Designing a nanobody against an Asp23/Gls24 family protein

The target is an Asp23/Gls24 family envelope stress response protein from Bacillaceae, possibly a single domain of it. Its site includes helical residues between V13 and E28, further helical residues H73, E77 and M81, a strand from V3 to V5, and nearby loops.

Target sequence: MKVAVRLKKRSDVASLTLITITMMCLHEHEEIVLPDTSIDILFERNECCTIFLKMTMKYGADILNVCERLQKHIKEEIETMTNFTVDHVNITVQNVVYRKNA

The binder is a nanobody of 121 residues, numbered sequentially rather than by an antibody scheme.

Starting sequence: QVQLVESGGGLVQAGGSLRLSCAASGFPHPPLIVYWYRQAPGKEREWVAAIILSVDYTRYADSVKGRFTISRDNAKNTVYLQMNSLKPEDTAVYYCNVFELDDDGIFLAYWGQGTQVTVSA

Folding the sequences together gives this model.
């Protein structure tokens, strides 16, 4: 399974933690085709961040509803688990595919 | 060589307790998330619990809240699932599912072989 991640530094615990929480949130939404998802984080001053997602969704998903739920989910989890404030969660749905089975 | 070994399953009477272990070895990078899943005969695999290791954050499915507790021993590279007040409905094969992030920035997922838990009435 591939989830592309952009890090400034591999040993940066803050980056790893935020990316891990974001990944957990994505994993909990079955409408998302998690492979080929990418996560980028913009760090801002005062422990504020913006999350950028590029993702693929399954055909037939209510895209707007899923994205709104995911944005809220990611913001809430990061702010509960860490000192960071999430300014924005920006989502780009790059593709919509049929359910991929074996 | 990456290995995940679940253990601690068995037969127990309703109301009893078991502690499952998920022992990880051979990982090139420290695990980031550990999930517990279970699968009862004839049913789909369902999520039970999770821990995010960097912040010690735990989450539980509603069906197990207050009865199950996830914990870890970093020295042994092992995650535990303490299961109390067990019910026949908890009968299932229990799996650990571990994620790491590789050098290329890709999340890699690993599954254990599973351990059987049987709760008799």

All structures and outcomes here are computed, and none comes from an experiment. Each trial makes substitutions in the incumbent, the best binder so far, and is compared with it.

1. Identify the impact on binding of V to F at position 55 with R to L at position 59. Result: Predicted binding strength decreases sharply. In the incumbent, V55 rests on target M81, while R59 lies against target M24 and forms salt bridges with E28 and E77. Leucine cannot pair with these acids, a plausible cost, but the variant has no reliable pose to confirm it.

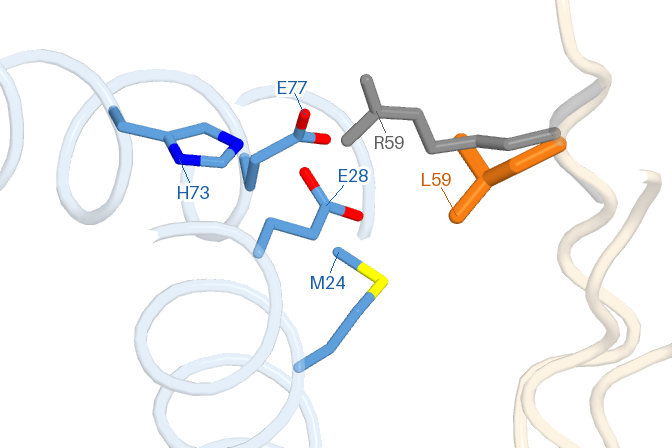
R to L at position 59, overlaid on the incumbent's pose near target M24, E28 and E77, with the old side chain gray, the new one orange and target residues blue. Each close-up shows one of several predicted models, with close polar atoms joined by dashes; the text goes by what most predictions agree on, which may be fewer bonds.

2. True or false: F to V at position 99 with G to P at position 105 strengthens binding. Result: False; predicted binding is essentially unchanged, and the incumbent stays. Position 99 trades target M23 for M1. Where glycine only grazed target V5, proline sits against it and makes a backbone hydrogen bond. Binder F107 gains target T20 while binder I33 loses M24, so gains and losses may cancel.

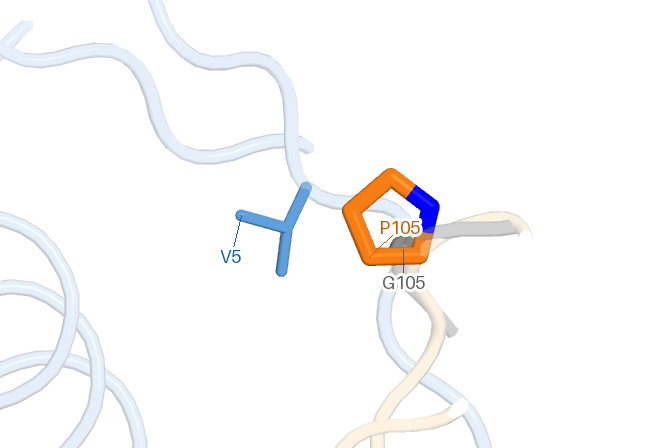
G to P at position 105, beside target V5.

3. Does the variant with S to D at position 54, R to E at 59 and F to T at 99 lose affinity? Result: Yes, much predicted affinity is lost, and no dependable pose emerges. The incumbent's S54 hydrogen-bonds to target T17, and its F99 touches target M23. Glutamate at 59 would face the target acids that arginine pairs with, so repulsion is a likely contributor.

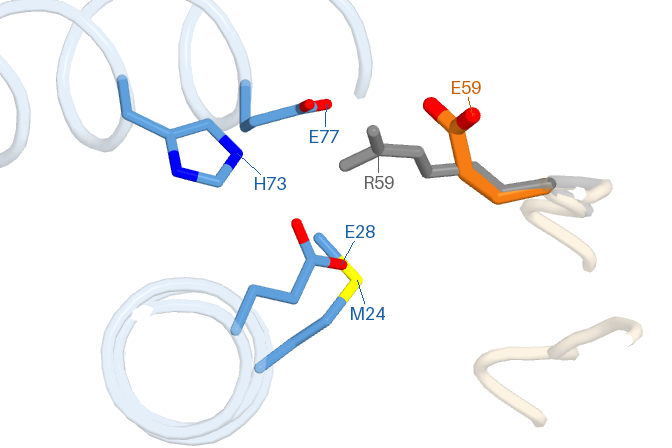
R to E at position 59, overlaid on the incumbent's pose near target E28 and E77.

4. Identify the impact of L to H at position 32, S to L at 54 and G to F at 105. Result: Predicted binding strength decreases. Binder L32 and G105 only brush target T20 and V5, respectively, and leucine cannot keep S54's side-chain hydrogen bonding. The variant cannot be placed with confidence, so the cause stays open.

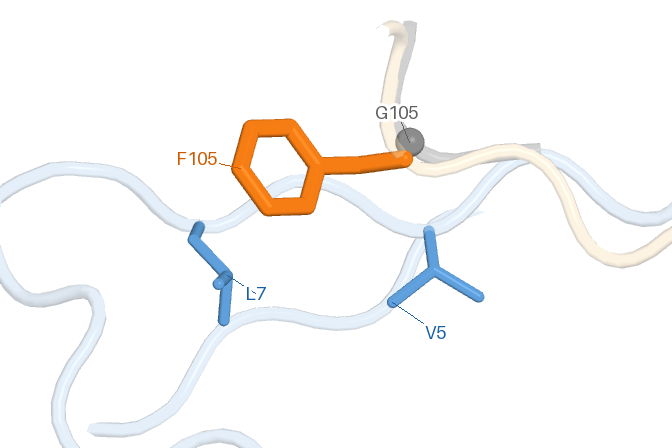
G to F at position 105, near target V5 and L7.

5. True or false: V to I at position 55, G to N at 105 and L to E at 108 together strengthen binding. Result: True, predicted binding improves, and this becomes the incumbent. The longer I55 reaches target T17 as well as M81. N105 lies against target V5, pairs with its backbone and hydrogen-bonds to the backbone of L7, plausibly fastening CDR3 along the strand. E108 skims target M1, where leucine had no steady partner, and binder H29 and L101 pick up target R10. No single substitution can be credited.

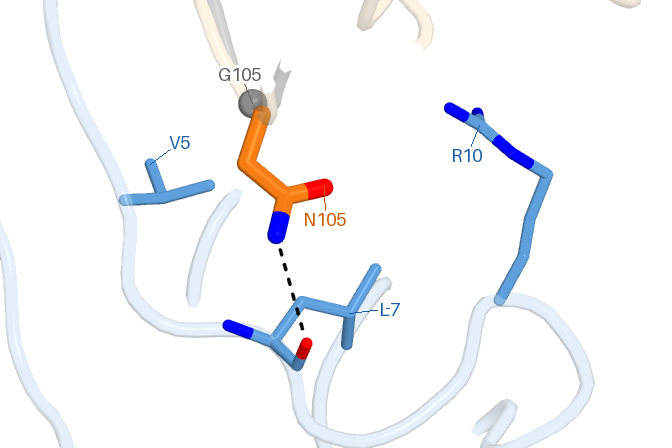
G to N at position 105, with target V5, L7 and R10.

6. Does the variant with L to F at position 32 and I to P at 55 lose affinity? Result: Yes, predicted affinity falls steeply, with no trustworthy pose. The incumbent's L32 now meets target L16, and its I55 spans target T17 and M81. Phenylalanine might crowd the helix, or proline might distort CDR2.

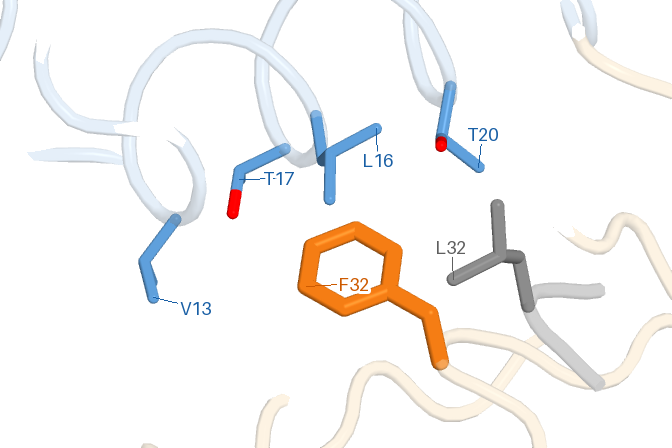
L to F at position 32, near target V13, L16, T17 and T20.

7. Identify the impact of D to S at position 103 with N to A at 105. Result: Predicted binding strength decreases greatly. Position 103 loses its faint touch on target R10. A105 keeps the backbone pairing with target V5 and leans on L7, but lacks asparagine's hydrogen bond to L7. That bond or the acid near R10 may matter, though these modest changes hardly explain so large a drop.

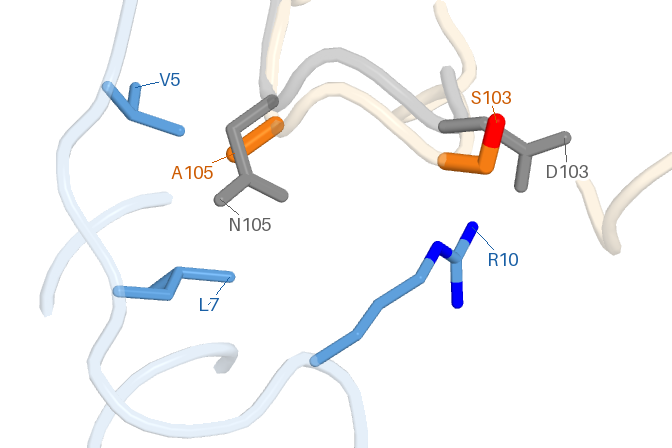
N to A at position 105 and D to S at 103, with target V5, L7 and R10.

8. True or false: Y to M at position 35 with Y to I at 57 strengthens binding. Result: False; predicted binding gets much weaker. The incumbent's Y35 lies against target H27, and its Y57 against target M81. Flat rings may suit these surfaces better than aliphatic chains, but without a credible pose this is conjecture.

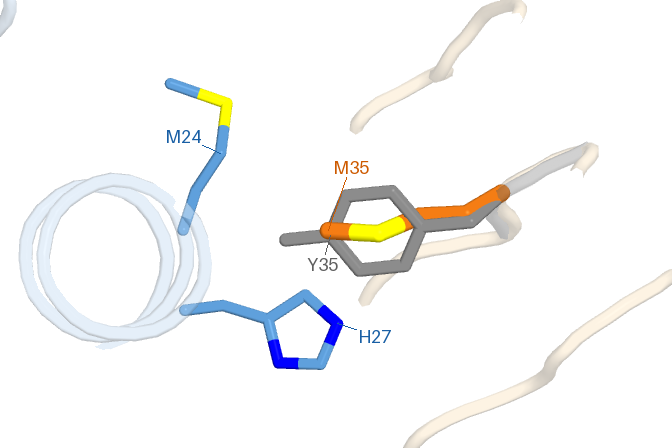
Y to M at position 35, overlaid on the incumbent's pose near target M24 and H27.

9. Does the variant with I to L at position 33 and Y to H at 57 lose affinity? Result: No, it gains predicted affinity and becomes the incumbent. L33 keeps target M24 but releases T20, and H57 holds target M81 with a smaller ring. Binder L101 and N105 settle against target L7, and N105 switches its hydrogen bond from L7 to target R10. The contacts do not clearly explain the gain.

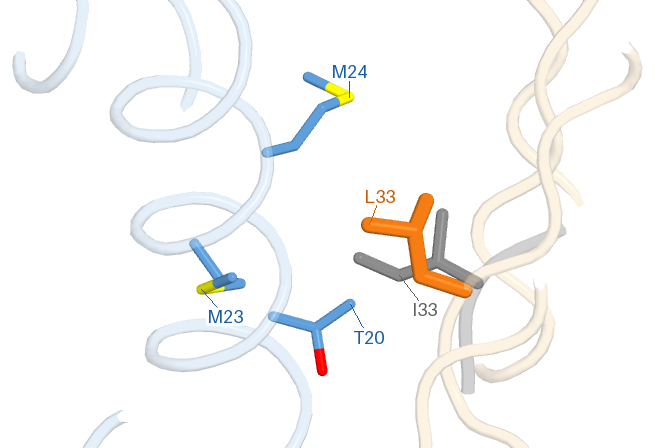
I to L at position 33, with target T20, M23 and M24.

10. Identify the impact of S to I at position 54 with N to L at 97. Result: Predicted binding strength increases, and both substitutions are carried forward. Serine's hydrogen bond to target T17 gives way to isoleucine nestling among V13, L16 and T17, a largely nonpolar patch. Position 97 only grazes target H27 before and after. Covering the patch probably outweighs a few contacts lost elsewhere, although neither substitution is tested alone.

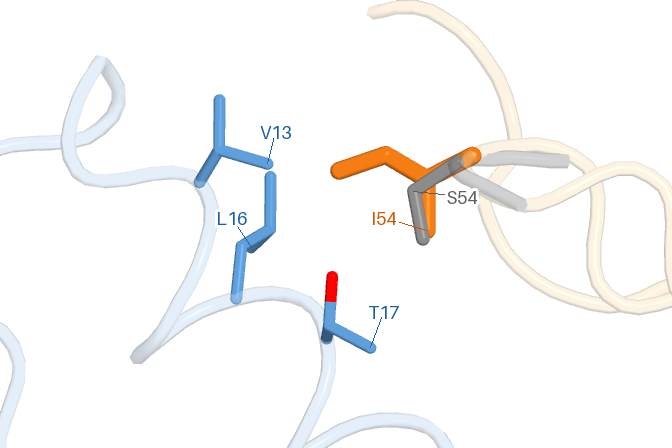
S to I at position 54, with target V13, L16 and T17.

11. True or false: I to F at position 52, F to Y at 99 and E to Y at 108 together strengthen binding. Result: False; predicted binding gets far weaker. F52 keeps target M24 and adds T17, T20 and I21, but leaves M81. Y99 gains a hydrogen bond to target H27 and loses M1. Y108 still touches target K2, without the salt bridge glutamate makes in the incumbent. Binder H29 also releases target R10. The new contacts apparently cannot repay these losses.

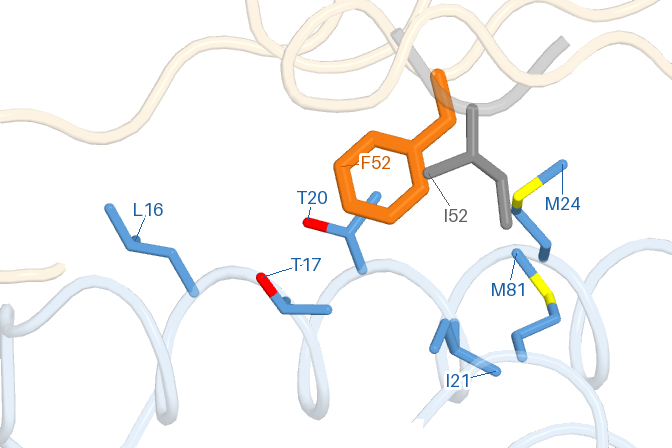
I to F at position 52, with target T17, T20, I21, M24 and M81.

12. Does the variant with R to N at position 59, N to T at 105 and F to M at 107 lose affinity? Result: Yes, the predicted loss is large. N59 gives up target M24 and both salt bridges. T105 retains only its backbone bond to target V5. M107 keeps its backbone bond to target V3, but covers just M23, where phenylalanine also covered V3, V5 and I19. Any of these losses could contribute.

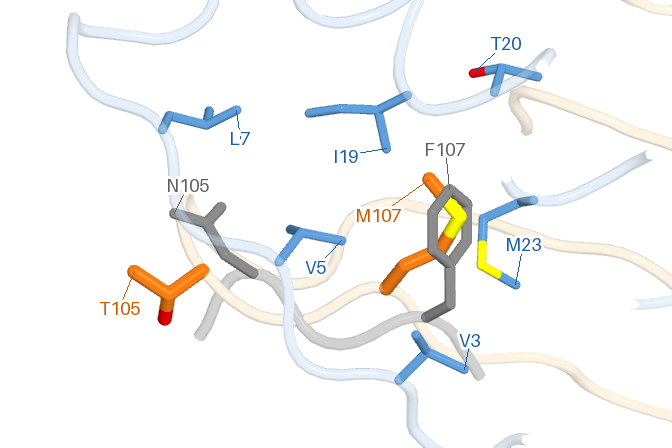
F to M at position 107 and N to T at 105, with target V3, V5, I19 and M23.

13. Identify the impact of L to I at positions 33 and 101. Result: Predicted binding strength decreases markedly. I33 regains target T20 alongside M24. I101 keeps target V5 and adds L16, but loses leucine's backbone hydrogen bond to target R10, while binder I55 slips off target T17. Isoleucine branches closer to the backbone, which may shift the loops despite the similar chemistry.

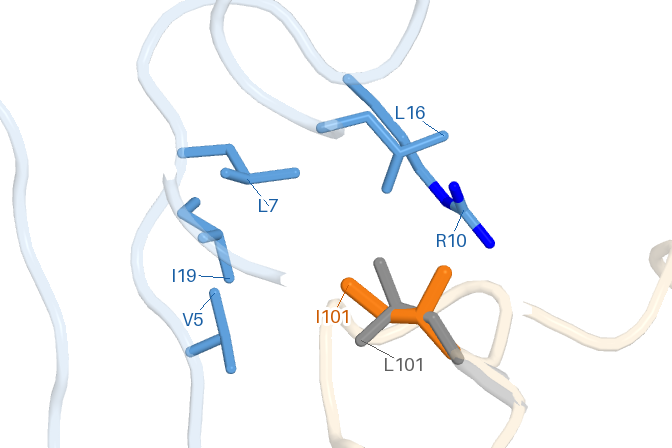
L to I at position 101, with target V5, R10 and L16.

14. True or false: L to R at position 32, F to L at 99 and L to I at 101 together strengthen binding. Result: False; predicted binding is far weaker. R32 merely brushes target L16 and T20, where leucine sat firmly on L16. L99 keeps target M23 but drops M1 and H27, and I101 moves from target V5 to L16. Binder residues 29, 101 and 102 all lose their hydrogen bonds to target R10, again suggesting that this anchor matters.

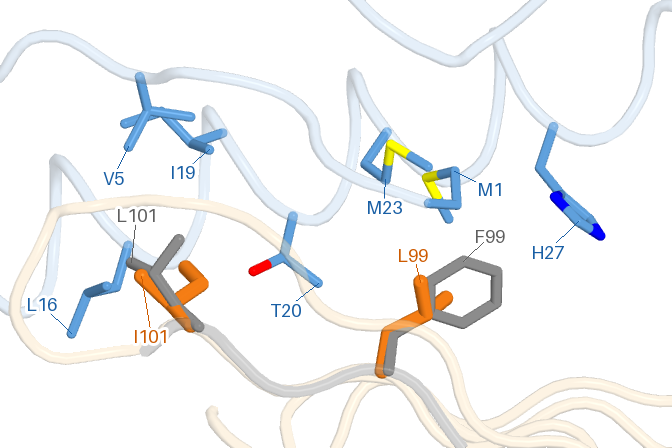
L to I at position 101 and F to L at 99, with target M1, V5, L16, M23 and H27.

15. Does the variant with N to D at position 105, I to V at 106 and E to L at 108 lose affinity? Result: Yes, predicted affinity is lost. D105 forms a salt bridge with target R10 but forfeits the hydrogen bonds to target V5 and L7. V106 leaves target K2, and L108 touches K2 without a salt bridge. Binder H29 and L101 release target R10. One new charge pair seems insufficient compensation.

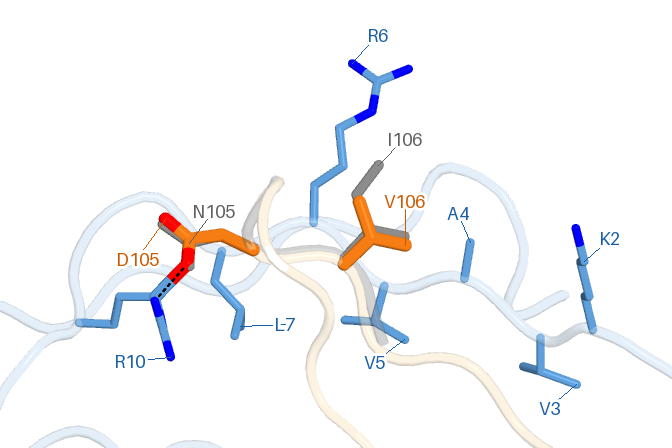
N to D at position 105 and I to V at 106, with target K2, V5, L7 and R10.

16. Identify the impact of L to I at position 32 with I to A at 54. Result: Predicted binding strength decreases steeply. Position 32 still meets target L16, whereas A54 loses all steady contact with target V13, L16 and T17. Alanine is probably too short to cover this patch, making it the likelier cause.

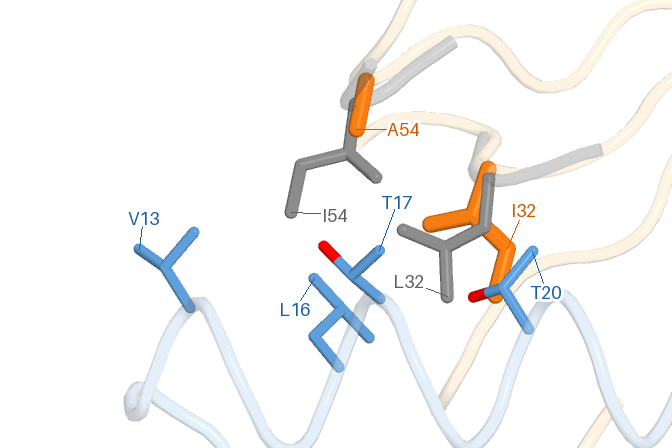
I to A at position 54 and L to I at 32, with target V13, L16 and T17.

17. True or false: Y to F at position 35 with F to Y at 107 strengthens binding. Result: False; predicted binding gets much weaker. F35 keeps target H27 and adds M24, but loses the incumbent's hydrogen bond to target E28. Y107 hydrogen-bonds to target T20 and keeps its backbone bond to V3, but no longer presses against V3. Removing a paired hydroxyl, or adding one in nonpolar surroundings, could each be costly.

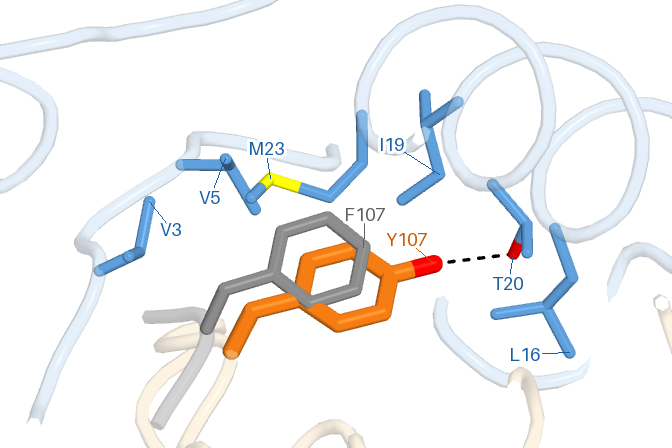
F to Y at position 107, with target V3, V5, I19, T20 and M23.

The best design overall comes from trial 10. It accumulates the substitutions of trials 5, 9 and 10, has a confidently modelled interface, and is predicted to bind far better than the start.

Final sequence: QVQLVESGGGLVQAGGSLRLSCAASGFPHPPLLVYWYRQAPGKEREWVAAIILIIDHTRYADSVKGRFTISRDNAKNTVYLQMNSLKPEDTAVYYCLVFELDDDNIFEAYWGQGTQVTVSA

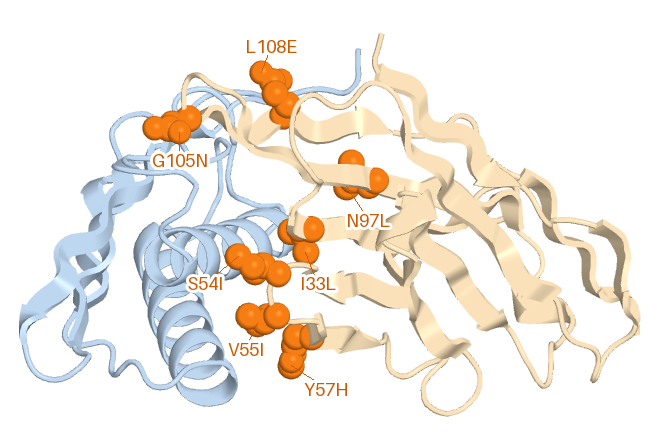
The final complex, with the target pale blue, the binder pale orange and side chains that differ from the start as orange spheres.

The predictions favor a binder that covers the helices with nonpolar side chains while CDR3 pairs with the strand, though every trial combines substitutions, so individual preferences are inferences. On the helices, they favor isoleucine at 54 over target V13, L16 and T17, leucines at 32 and 33 against target L16 and M24, and binder I52, I55 and H57 around target M81. Along the strand, they favor binder N105 bonding to target V5 and L7, and binder F107 bridging target V3, V5, I19 and M23.

Polar anchors complete the fit: binder R59 with target E28 and E77, binder Y35 with target E28, binder E108 with target K2, and binder H29, L101 and D102 with target R10. The predictions argue against neutralizing or reversing the charge at 59, shrinking 54 to alanine, replacing F107, or loosening the hold on target R10. Even conservative swaps can accompany large predicted losses, and extra contacts are no guarantee of improvement.